# A nanobody interface on a PilZ domain-containing protein

The starting design was a nanobody that sat against the strands of its target, a PilZ domain-containing protein from Alphaproteobacteria, mainly through CDR2 and CDR3. All structures here were modeled, so every effect on binding is a prediction and not a measurement.

Target sequence: MRKIDTNKANYVGLDQRLSPRSDVYCRLPFVLPDGRQEMCTCVNISADGLLMRYERGLEPGDLVIFRMPIVGRITAKVIWSLGGKTGVQFDRMIGVEDYLPMIRAMGARGDLN

Starting nanobody: EVQLVESGGGLVQPGGSLTLSCAASGFTISNYMVAWYRQAPGKKRELVAGVIDRDEGDYMDSVKGRFTISRDNAKNSVYLQMNSLRAEDTAVYYCAASLGVTMSGNYWGQGTLVTVSS

The two are predicted to dock like this:
């Protein structure tokens, strides 16, 4: 009889079709490499990173810190920046149990309901 | 089997034009962010153009107005139209597709060489 270990799955190890980006439209506070606090617009997010609009350029390799709903502070590395859009990779995967509540909270923040 | 296959590279005179193509097989490109990267000899790979969060193209400054990225979902393909080519555009060009916003775990093509020379 095969036992099911509940902790063997991760977002990267799941079917890639099951780890899609979530469309959000949410203003997020974040901390620049020089320590200044700023606001960006998060337009897309996954368990391993987010896409944001931020009017000033960031360089690949830069480290920034987001204050996320549910998850709290999370460090991310800038992977690419193009035309005022920036993709960042979190320093950890957001677990399944936190991801959905986070997305709901980000949606509520972006909605006028 | 998942593949991205670039084509259309070659030798062209300065001021000339080329169209690069990237055909996807084994997956549907329409669900992905798509991008073109390039790598010149001795330099780091750089992001040139992408269709990131809408069907509009975004571009690095040095190619804006000269290059156009497009996606044809019916043909499961991505294109890069390159006009007014300069010697500095000489590089191997790579097509990439990603579900994740970080481009981690992306599918990459093998590259197609573009040489701009007299």
């Amino acid at each position: 009889m095969r036992k099911i270990d509940t902790n063997k799955a991760n977002y990267v190890g799941l079917d890639q079709r099951l780890s899609p980006r979530s469309d959000v439209y949410c203003r997020l506070p974040f901390v620049l490499p020089d320590g200044r606090q700023e606001m960006c617009t998060c337009v897309n997010i996954s368990a391993d990173g987010l896409l944001m609009r931020y009017e000033r350029g960031l360089e690949p390799g830069d480290l920034v810190i987001f204050r996320m709903p549910i998850v709290g502070r999370i460090t991310a590395k800038v992977i690419w920046s193009l035309g005022g859009k920036t993709g960042v990779q979190f320093d950890r995967m957001i677990g399944v149990e936190d991801y959905l509540p986070m997305i709901r909270a980000m949606g509520a923040r972006g909605d006028l309901n | 089997e998942v593949q991205l296959v670039e084509s259309g590279g070659g030798l062209v005179q300065p001021g000339g034009s080329l169209t690069l193509s990237c055909a996807a097989s084994g997956f549907t490109i329409s669900n992905y962010m798509v991008a073109w990267y390039r790598q010149a000899p001795g330099k780091k790979r750089e992001l040139v153009a992408g269709v990131i969060d809408r069907d509009e193209g975004d571009y690095m400054d040095s190619v804006k107005g000269r290059f156009t990225i497009s996606r044809d979902n019916a043909k499961n393909s991505v294109y890069l139209q390159m006009n007014s080519l300069r010697a500095e555009d000489t590089a191997v060009y790579y097509c990439a597709a990603s579900l994740g916003v970080t481009m981690s775990g992306n599918y990459w093509g093998q590259g197609t060489l573009v040489t701009v020379s007299s």

Residues are numbered sequentially along each chain, without an antibody scheme. In CDR3, V101 lay against target R21, N44, G49, L50 and L51 and formed a backbone hydrogen bond to W80. Binder L47, I52 and M103 also gathered around target W80, while binder T102 met target Q89. Binder D53 formed salt bridges with target R53 and K85, and binder D58 shared that lysine. Backbone hydrogen bonds joined binder N31 and L99 to target R21.

Each step applied a set of nanobody mutations to the running best and was judged against it.

## The hydrophobic patch around target L51 and W80

Step 1 changed M to D at position 33, I to L at position 52 and D to W at position 58, and was predicted to weaken binding greatly. The variant could not be placed reliably, leaving its contacts unknown. Tryptophan could not have kept the salt bridge to target K85, but disturbed packing at either other position may also have mattered.

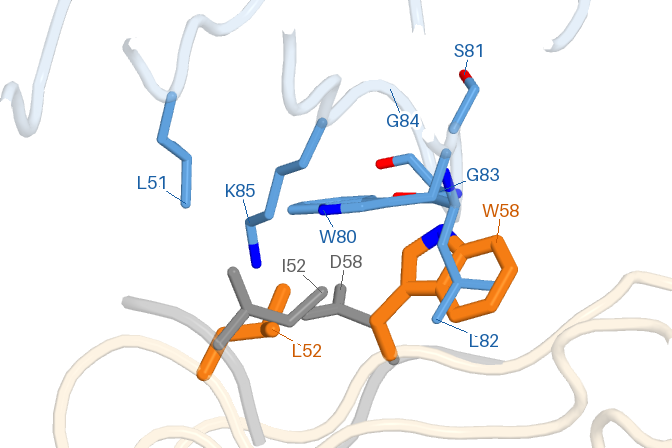
I to L at position 52 and D to W at position 58 near target W80, L82 and K85, with old side chains gray, new ones orange and target residues blue. These views use one predicted model apiece and draw its polar contacts as dashes; the discussion ignores those that don't recur across predictions.

In step 2, V to E at position 101 and Y to Q at position 107 were predicted to be very harmful. No dependable pose emerged. Since binder Y107 had made no steady contact, the likelier cause was a charge introduced where valine had rested on target L50 and L51.

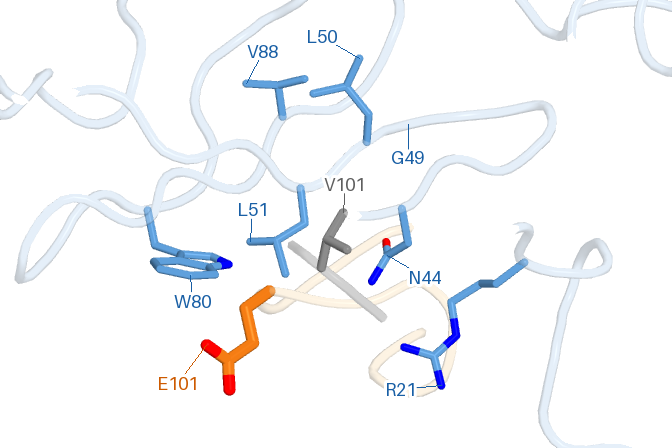
V to E at position 101 among target R21, N44, L50 and L51.

Step 3 paired V to I at position 101 with T to L at position 102, and was predicted to strengthen binding. As the pose shifted, binder I101 reached target I45 and S46, gave up G49 and kept the backbone hydrogen bond to W80. Binder L102 stayed on target Q89, and binder E56 gained a salt bridge to target K85. The slightly larger aliphatic side chains may have filled the site better, though neither was tested alone. Both were carried forward in the new running best.

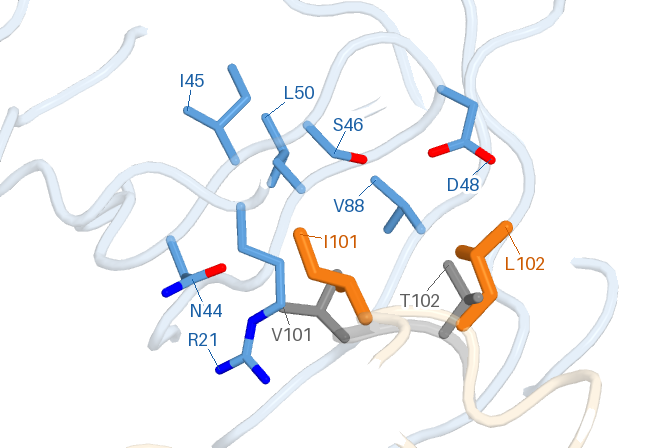
V to I at position 101 and T to L at position 102 beside target N44, I45, S46 and V88.

A large loss of binding was predicted for step 4, which combined D to W at position 53, Y to F at position 59 and M to I at position 103. The variant had no trustworthy placement. Binder Y59 had only grazed the target and M103 had rested on target W80, whereas binder D53 had bridged target R53 and K85. Removing that acid was a plausible cause.

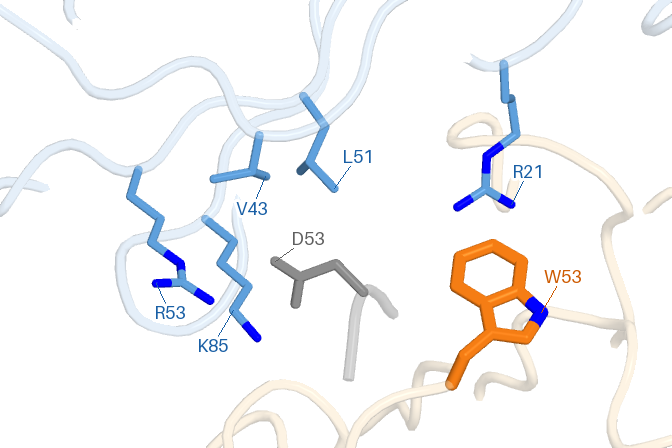
D to W at position 53 near target V43, R53 and K85.

Step 5 introduced I to E at position 52, M to F at position 103 and Y to Q at position 107, together predicted to weaken binding sharply. The new contacts could not be established. Binder I52 had covered target L51, W80 and L82, a nonpolar surface that probably suited a carboxylate poorly. The other mutations also put contacts at risk, with target W80 at position 103 and with target K8 and A9 at position 107.

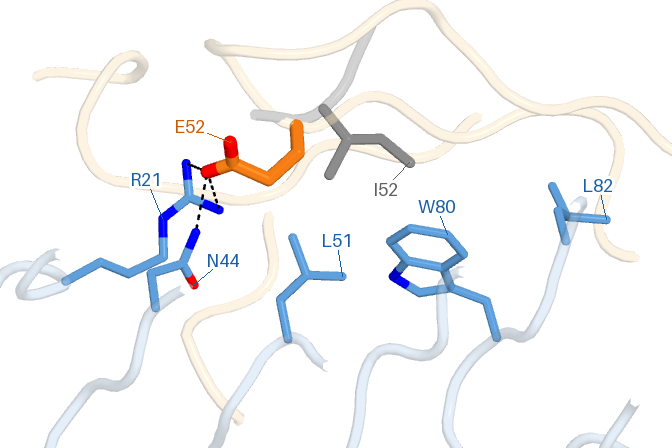
I to E at position 52 facing target L51, W80 and L82.

## CDR3 and the surface around target Q89

G to P at position 100 and L to W at position 102, in step 6, were predicted to be strongly harmful. Modeling gave no convincing complex. Binder G100 had lacked a steady contact, but proline may have restricted the backbone next to I101. Tryptophan may also have been too bulky for leucine's place on target Q89.

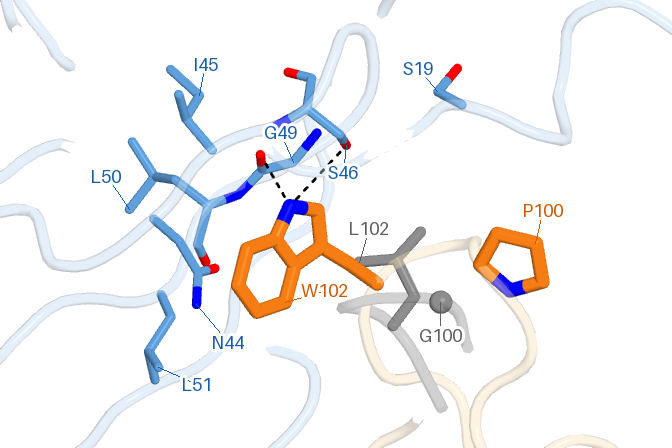
G to P at position 100 and L to W at position 102 with target S19, N44, I45 and S46.

Step 7 changed D to S at position 58, I to N at position 101 and L to T at position 102, and predicted binding fell steeply. The binding geometry was unresolved. Serine removed a charge next to target K85, and threonine restored the starting residue. Asparagine seemed the most suspect, since it put a polar amide where isoleucine had met target I45, L50 and L51.

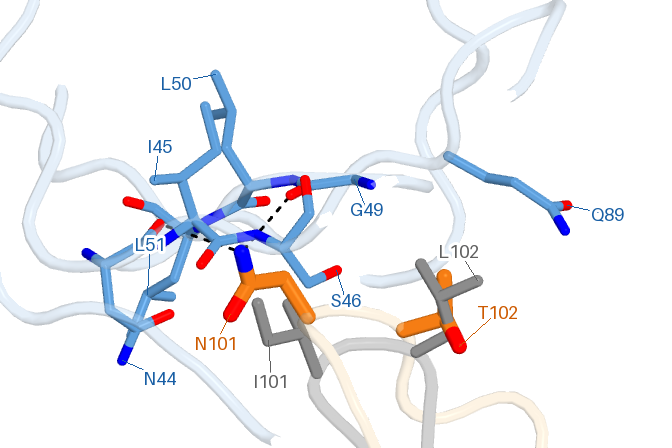
I to N at position 101 and L to T at position 102 near target I45, L50, L51 and Q89.

In step 8, M to D at position 33, D to M at position 58 and L to N at position 102 were predicted to weaken binding severely. Again no reliable pose was found. Binder M33 had only brushed target R21, so the cost may have come from losing the salt bridge of position 58 to target K85 and leucine's packing on Q89, or from the new charge at position 33.

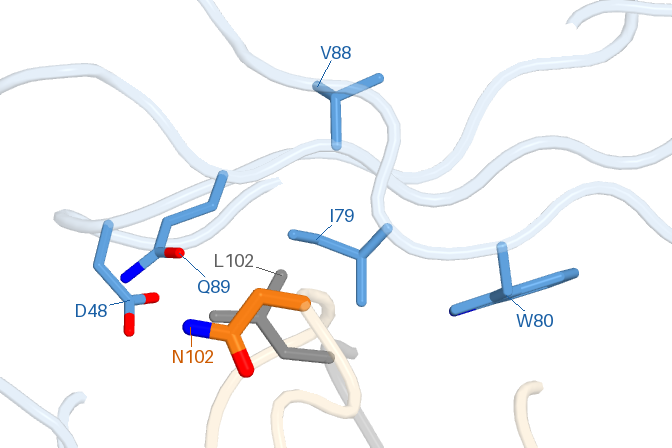
L to N at position 102 beside target I79, V88 and Q89.

## CDR2 and the basic edge at target R53 and K85

Step 9, I to F at position 52 with R to Y at position 54, was predicted to be harmless but brought no gain. In a shifted pose, binder F52 kept target W80 and L82 but left L51. Tyrosine removed a positive charge near target R53 without finding a steady contact, and binder E56 lost its salt bridge to target K85. These effects may have cancelled, and the running best stood.

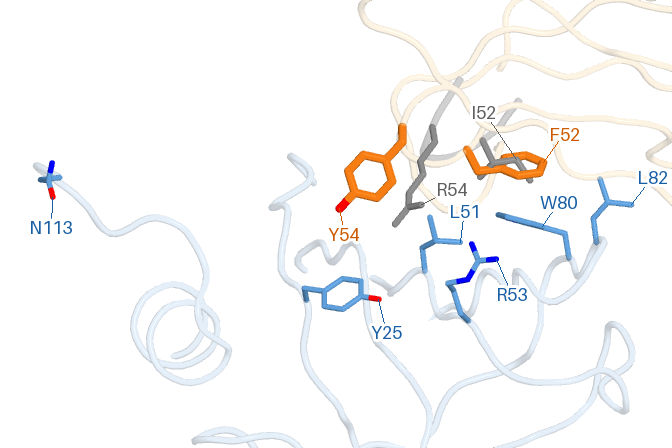
I to F at position 52 and R to Y at position 54 with target L51, R53, W80 and L82.

Weaker binding was predicted in step 10, for E to Q at position 56 and L to S at position 102. The variant's placement was uncertain. Neutral glutamine could not form a salt bridge with target K85, and serine offered target Q89 less surface than leucine, so either could have contributed.

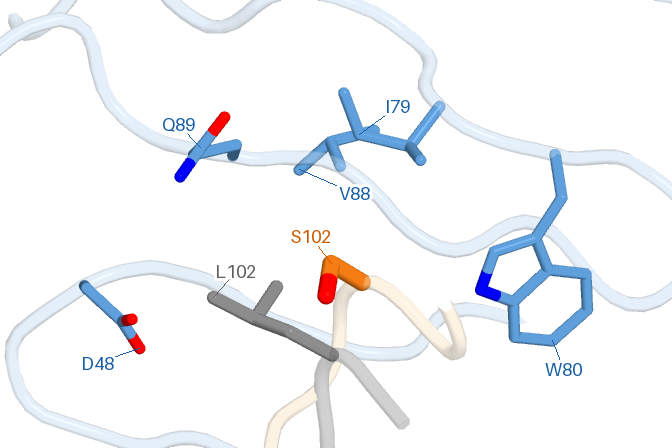
L to S at position 102 near target W80, V88 and Q89.

Step 11 combined I to F at position 52 with D to S at position 58 and was predicted to be helpful. Binder F52 lay against target W80, L82 and K85, while binder S58 stayed on L82 and replaced the salt bridge to K85 with a hydrogen bond. The pose moved, separating binder D53 from target L51 and binder I101 from target S46. Because phenylalanine had brought no net gain in step 9, the smaller serine may have helped to accommodate its ring, although that was not tested separately. This variant became the running best.

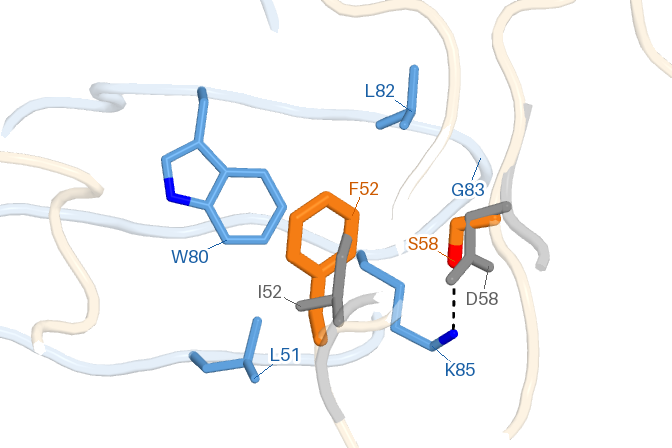
I to F at position 52 and D to S at position 58 against target W80, L82 and K85.

Step 12 made three mutations, D to V at position 53, S to Y at position 58 and I to Y at position 101, which were predicted to be very harmful. No credible arrangement resulted. Valine removed the charge paired with target R53 and K85, and the tyrosines may have crowded sites fitted to smaller side chains.

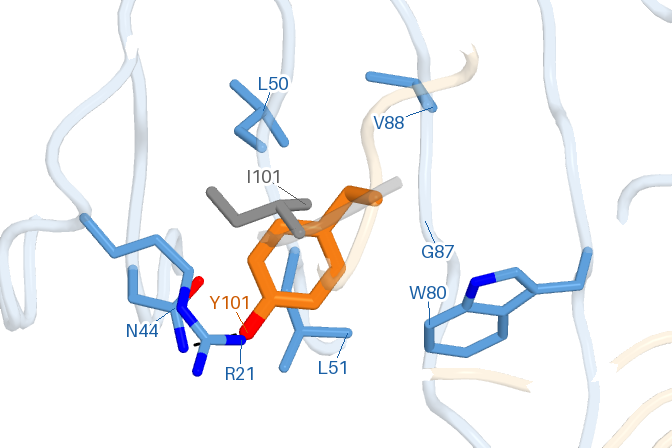
I to Y at position 101 among target R21, N44, L50 and W80.

## The flanks near target L18, R21 and W80

M to I at position 33 and L to N at position 99, in step 13, were predicted to weaken binding greatly. Position 33 remained in only light contact with target R21. Binder N99 kept the backbone hydrogen bond to that arginine but lost leucine's packing on target L18. The pose shifted, yet these modest differences did not explain so large a decline.

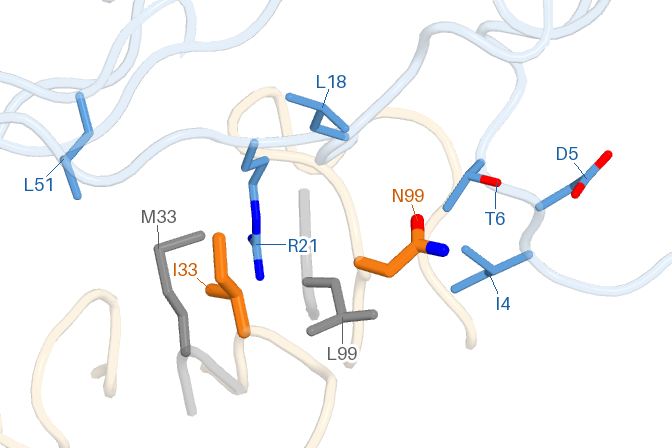
M to I at position 33 and L to N at position 99 near target L18 and R21.

Step 14 joined S to T at position 58 to L to N at position 99, and binding was predicted to be much weaker. Binder T58 kept the hydrogen bond to target K85 and added packing on G83 and K85, but in the altered pose binder F52 left that lysine. Binder N99 merely skimmed target L18 and R21, without the backbone hydrogen bond. The extra contacts of threonine apparently did not offset these losses.

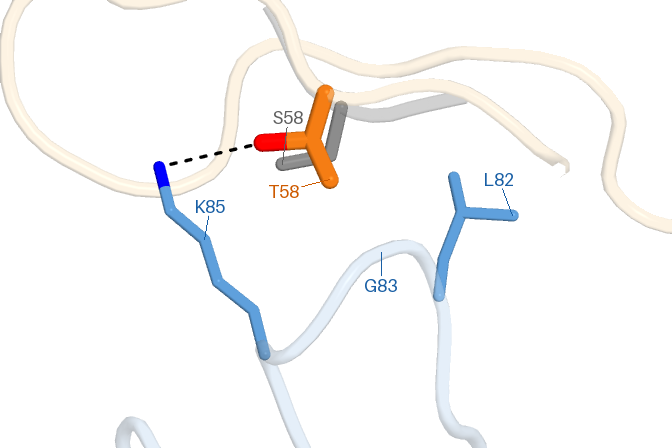
S to T at position 58 beside target L82, G83 and K85.

In step 15, M to I at position 33, L to N at position 99 and M to L at position 103 were predicted to be harmful. After a shift in pose, binder I33, N99 and L103 rested on target R21, L18 and W80, respectively, though position 99 lost its hydrogen bond. Binder I101 gained target G49, and binder L102 gained target V88. The decline was smaller than in step 13, which differed only at position 103, suggesting that leucine helped in this background.

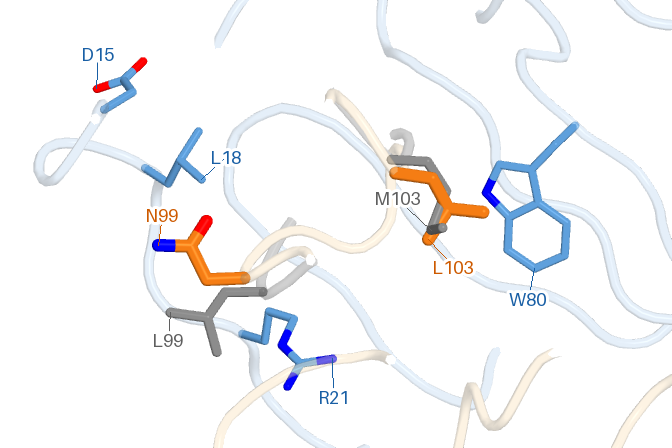
L to N at position 99 and M to L at position 103 with target L18, R21 and W80.

Step 16, F to R at position 52 and L to P at position 99, was predicted to weaken binding drastically. The nanobody could not be positioned with confidence. Arginine would have brought a positive charge onto target W80 and L82, close to K85, and proline may have distorted the backbone that bonded to target R21.

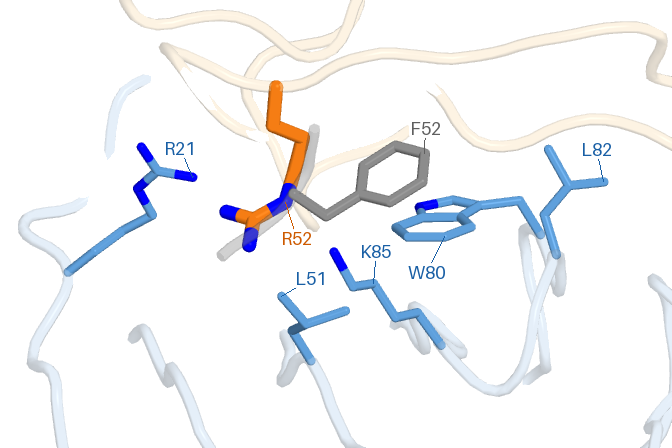
F to R at position 52 facing target W80, L82 and K85.

For step 17, G to N at position 50 and S to A at position 58, the prediction was weaker binding. Where glycine had scarcely reached target L82, binder N50 met target W80 and hydrogen-bonded to K85. Alanine touched target L82 and K85 but lacked serine's hydrogen bond. In the new pose, binder F52 left target W80, L82 and K85 for R21 and N44, and binder M33 reached W80. The added side chain at position 50 may have displaced the ring.

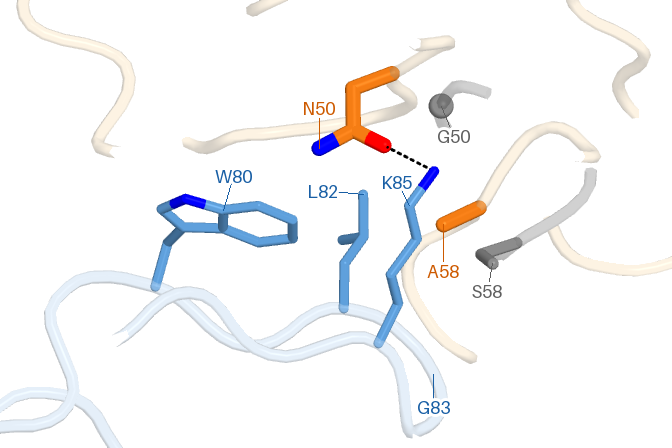
G to N at position 50 and S to A at position 58 near target W80, L82 and K85.

Step 18 changed L to N at position 99, G to S at position 100 and M to L at position 103, and was predicted to strengthen binding. The pose shifted, with binder N99 keeping the backbone hydrogen bond to target R21 but leaving L18. Binder S100 had no steady contact where glycine had grazed both, and binder L103 stayed on target W80. The contacts did not explain the gain. Since N99 had appeared in three poorer variants, the combination may have mattered through loop shape. All three mutations were kept.

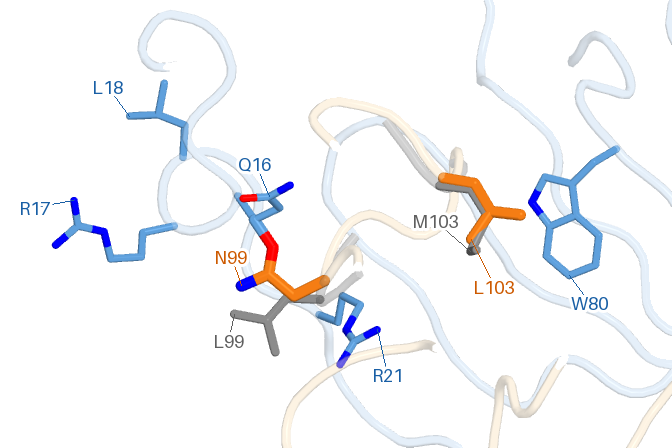
L to N at position 99 and M to L at position 103 beside target Q16, L18, R21 and W80.

## The interface as a whole

The design from step 18 was the best overall and was predicted to bind far better than the start, although its modeled interface was only moderately confident. It differed from the starting nanobody by F52, S58, N99, S100, I101, L102 and L103.

Its sequence: EVQLVESGGGLVQPGGSLTLSCAASGFTISNYMVAWYRQAPGKKRELVAGVFDRDEGSYMDSVKGRFTISRDNAKNSVYLQMNSLRAEDTAVYYCAASNSILLSGNYWGQGTLVTVSS

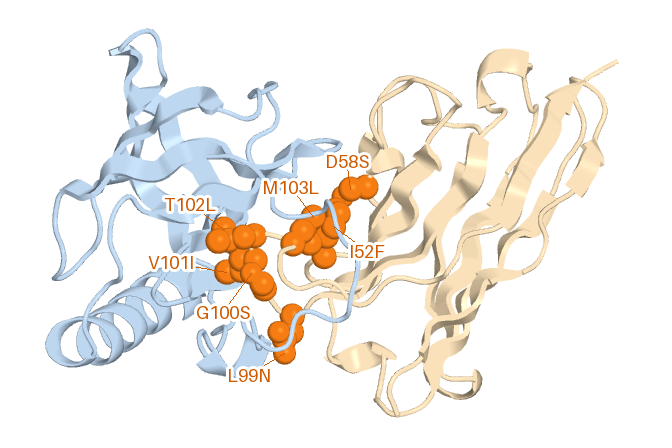
The whole final complex, with the target pale blue, the binder pale orange and side chains that differ from the start as orange spheres.

The predictions favored a hydrophobic center with an acidic edge. At the center, binder position 101 suited a branched aliphatic residue, with isoleucine spanning target R21, N44, I45, G49, L50 and L51 and keeping a backbone hydrogen bond to W80. Leucines at binder positions 102 and 103 covered target Q89 and W80, and binder L47 and F52 covered target W80 and L82. At the edge, binder D53 and E56 paired with target R53 and K85, while a small serine at position 58 hydrogen-bonded to the lysine. Backbone hydrogen bonds from binder positions 31 and 99 held target R21.

Because mutations came in groups, the features to avoid remained inferences. The predictions disfavored variants with a charge at binder position 52, polar or aromatic replacements for I101 and L102, loss of the acid at 53 or 56, added bulk at 50 or 58, or proline at 99 or 100.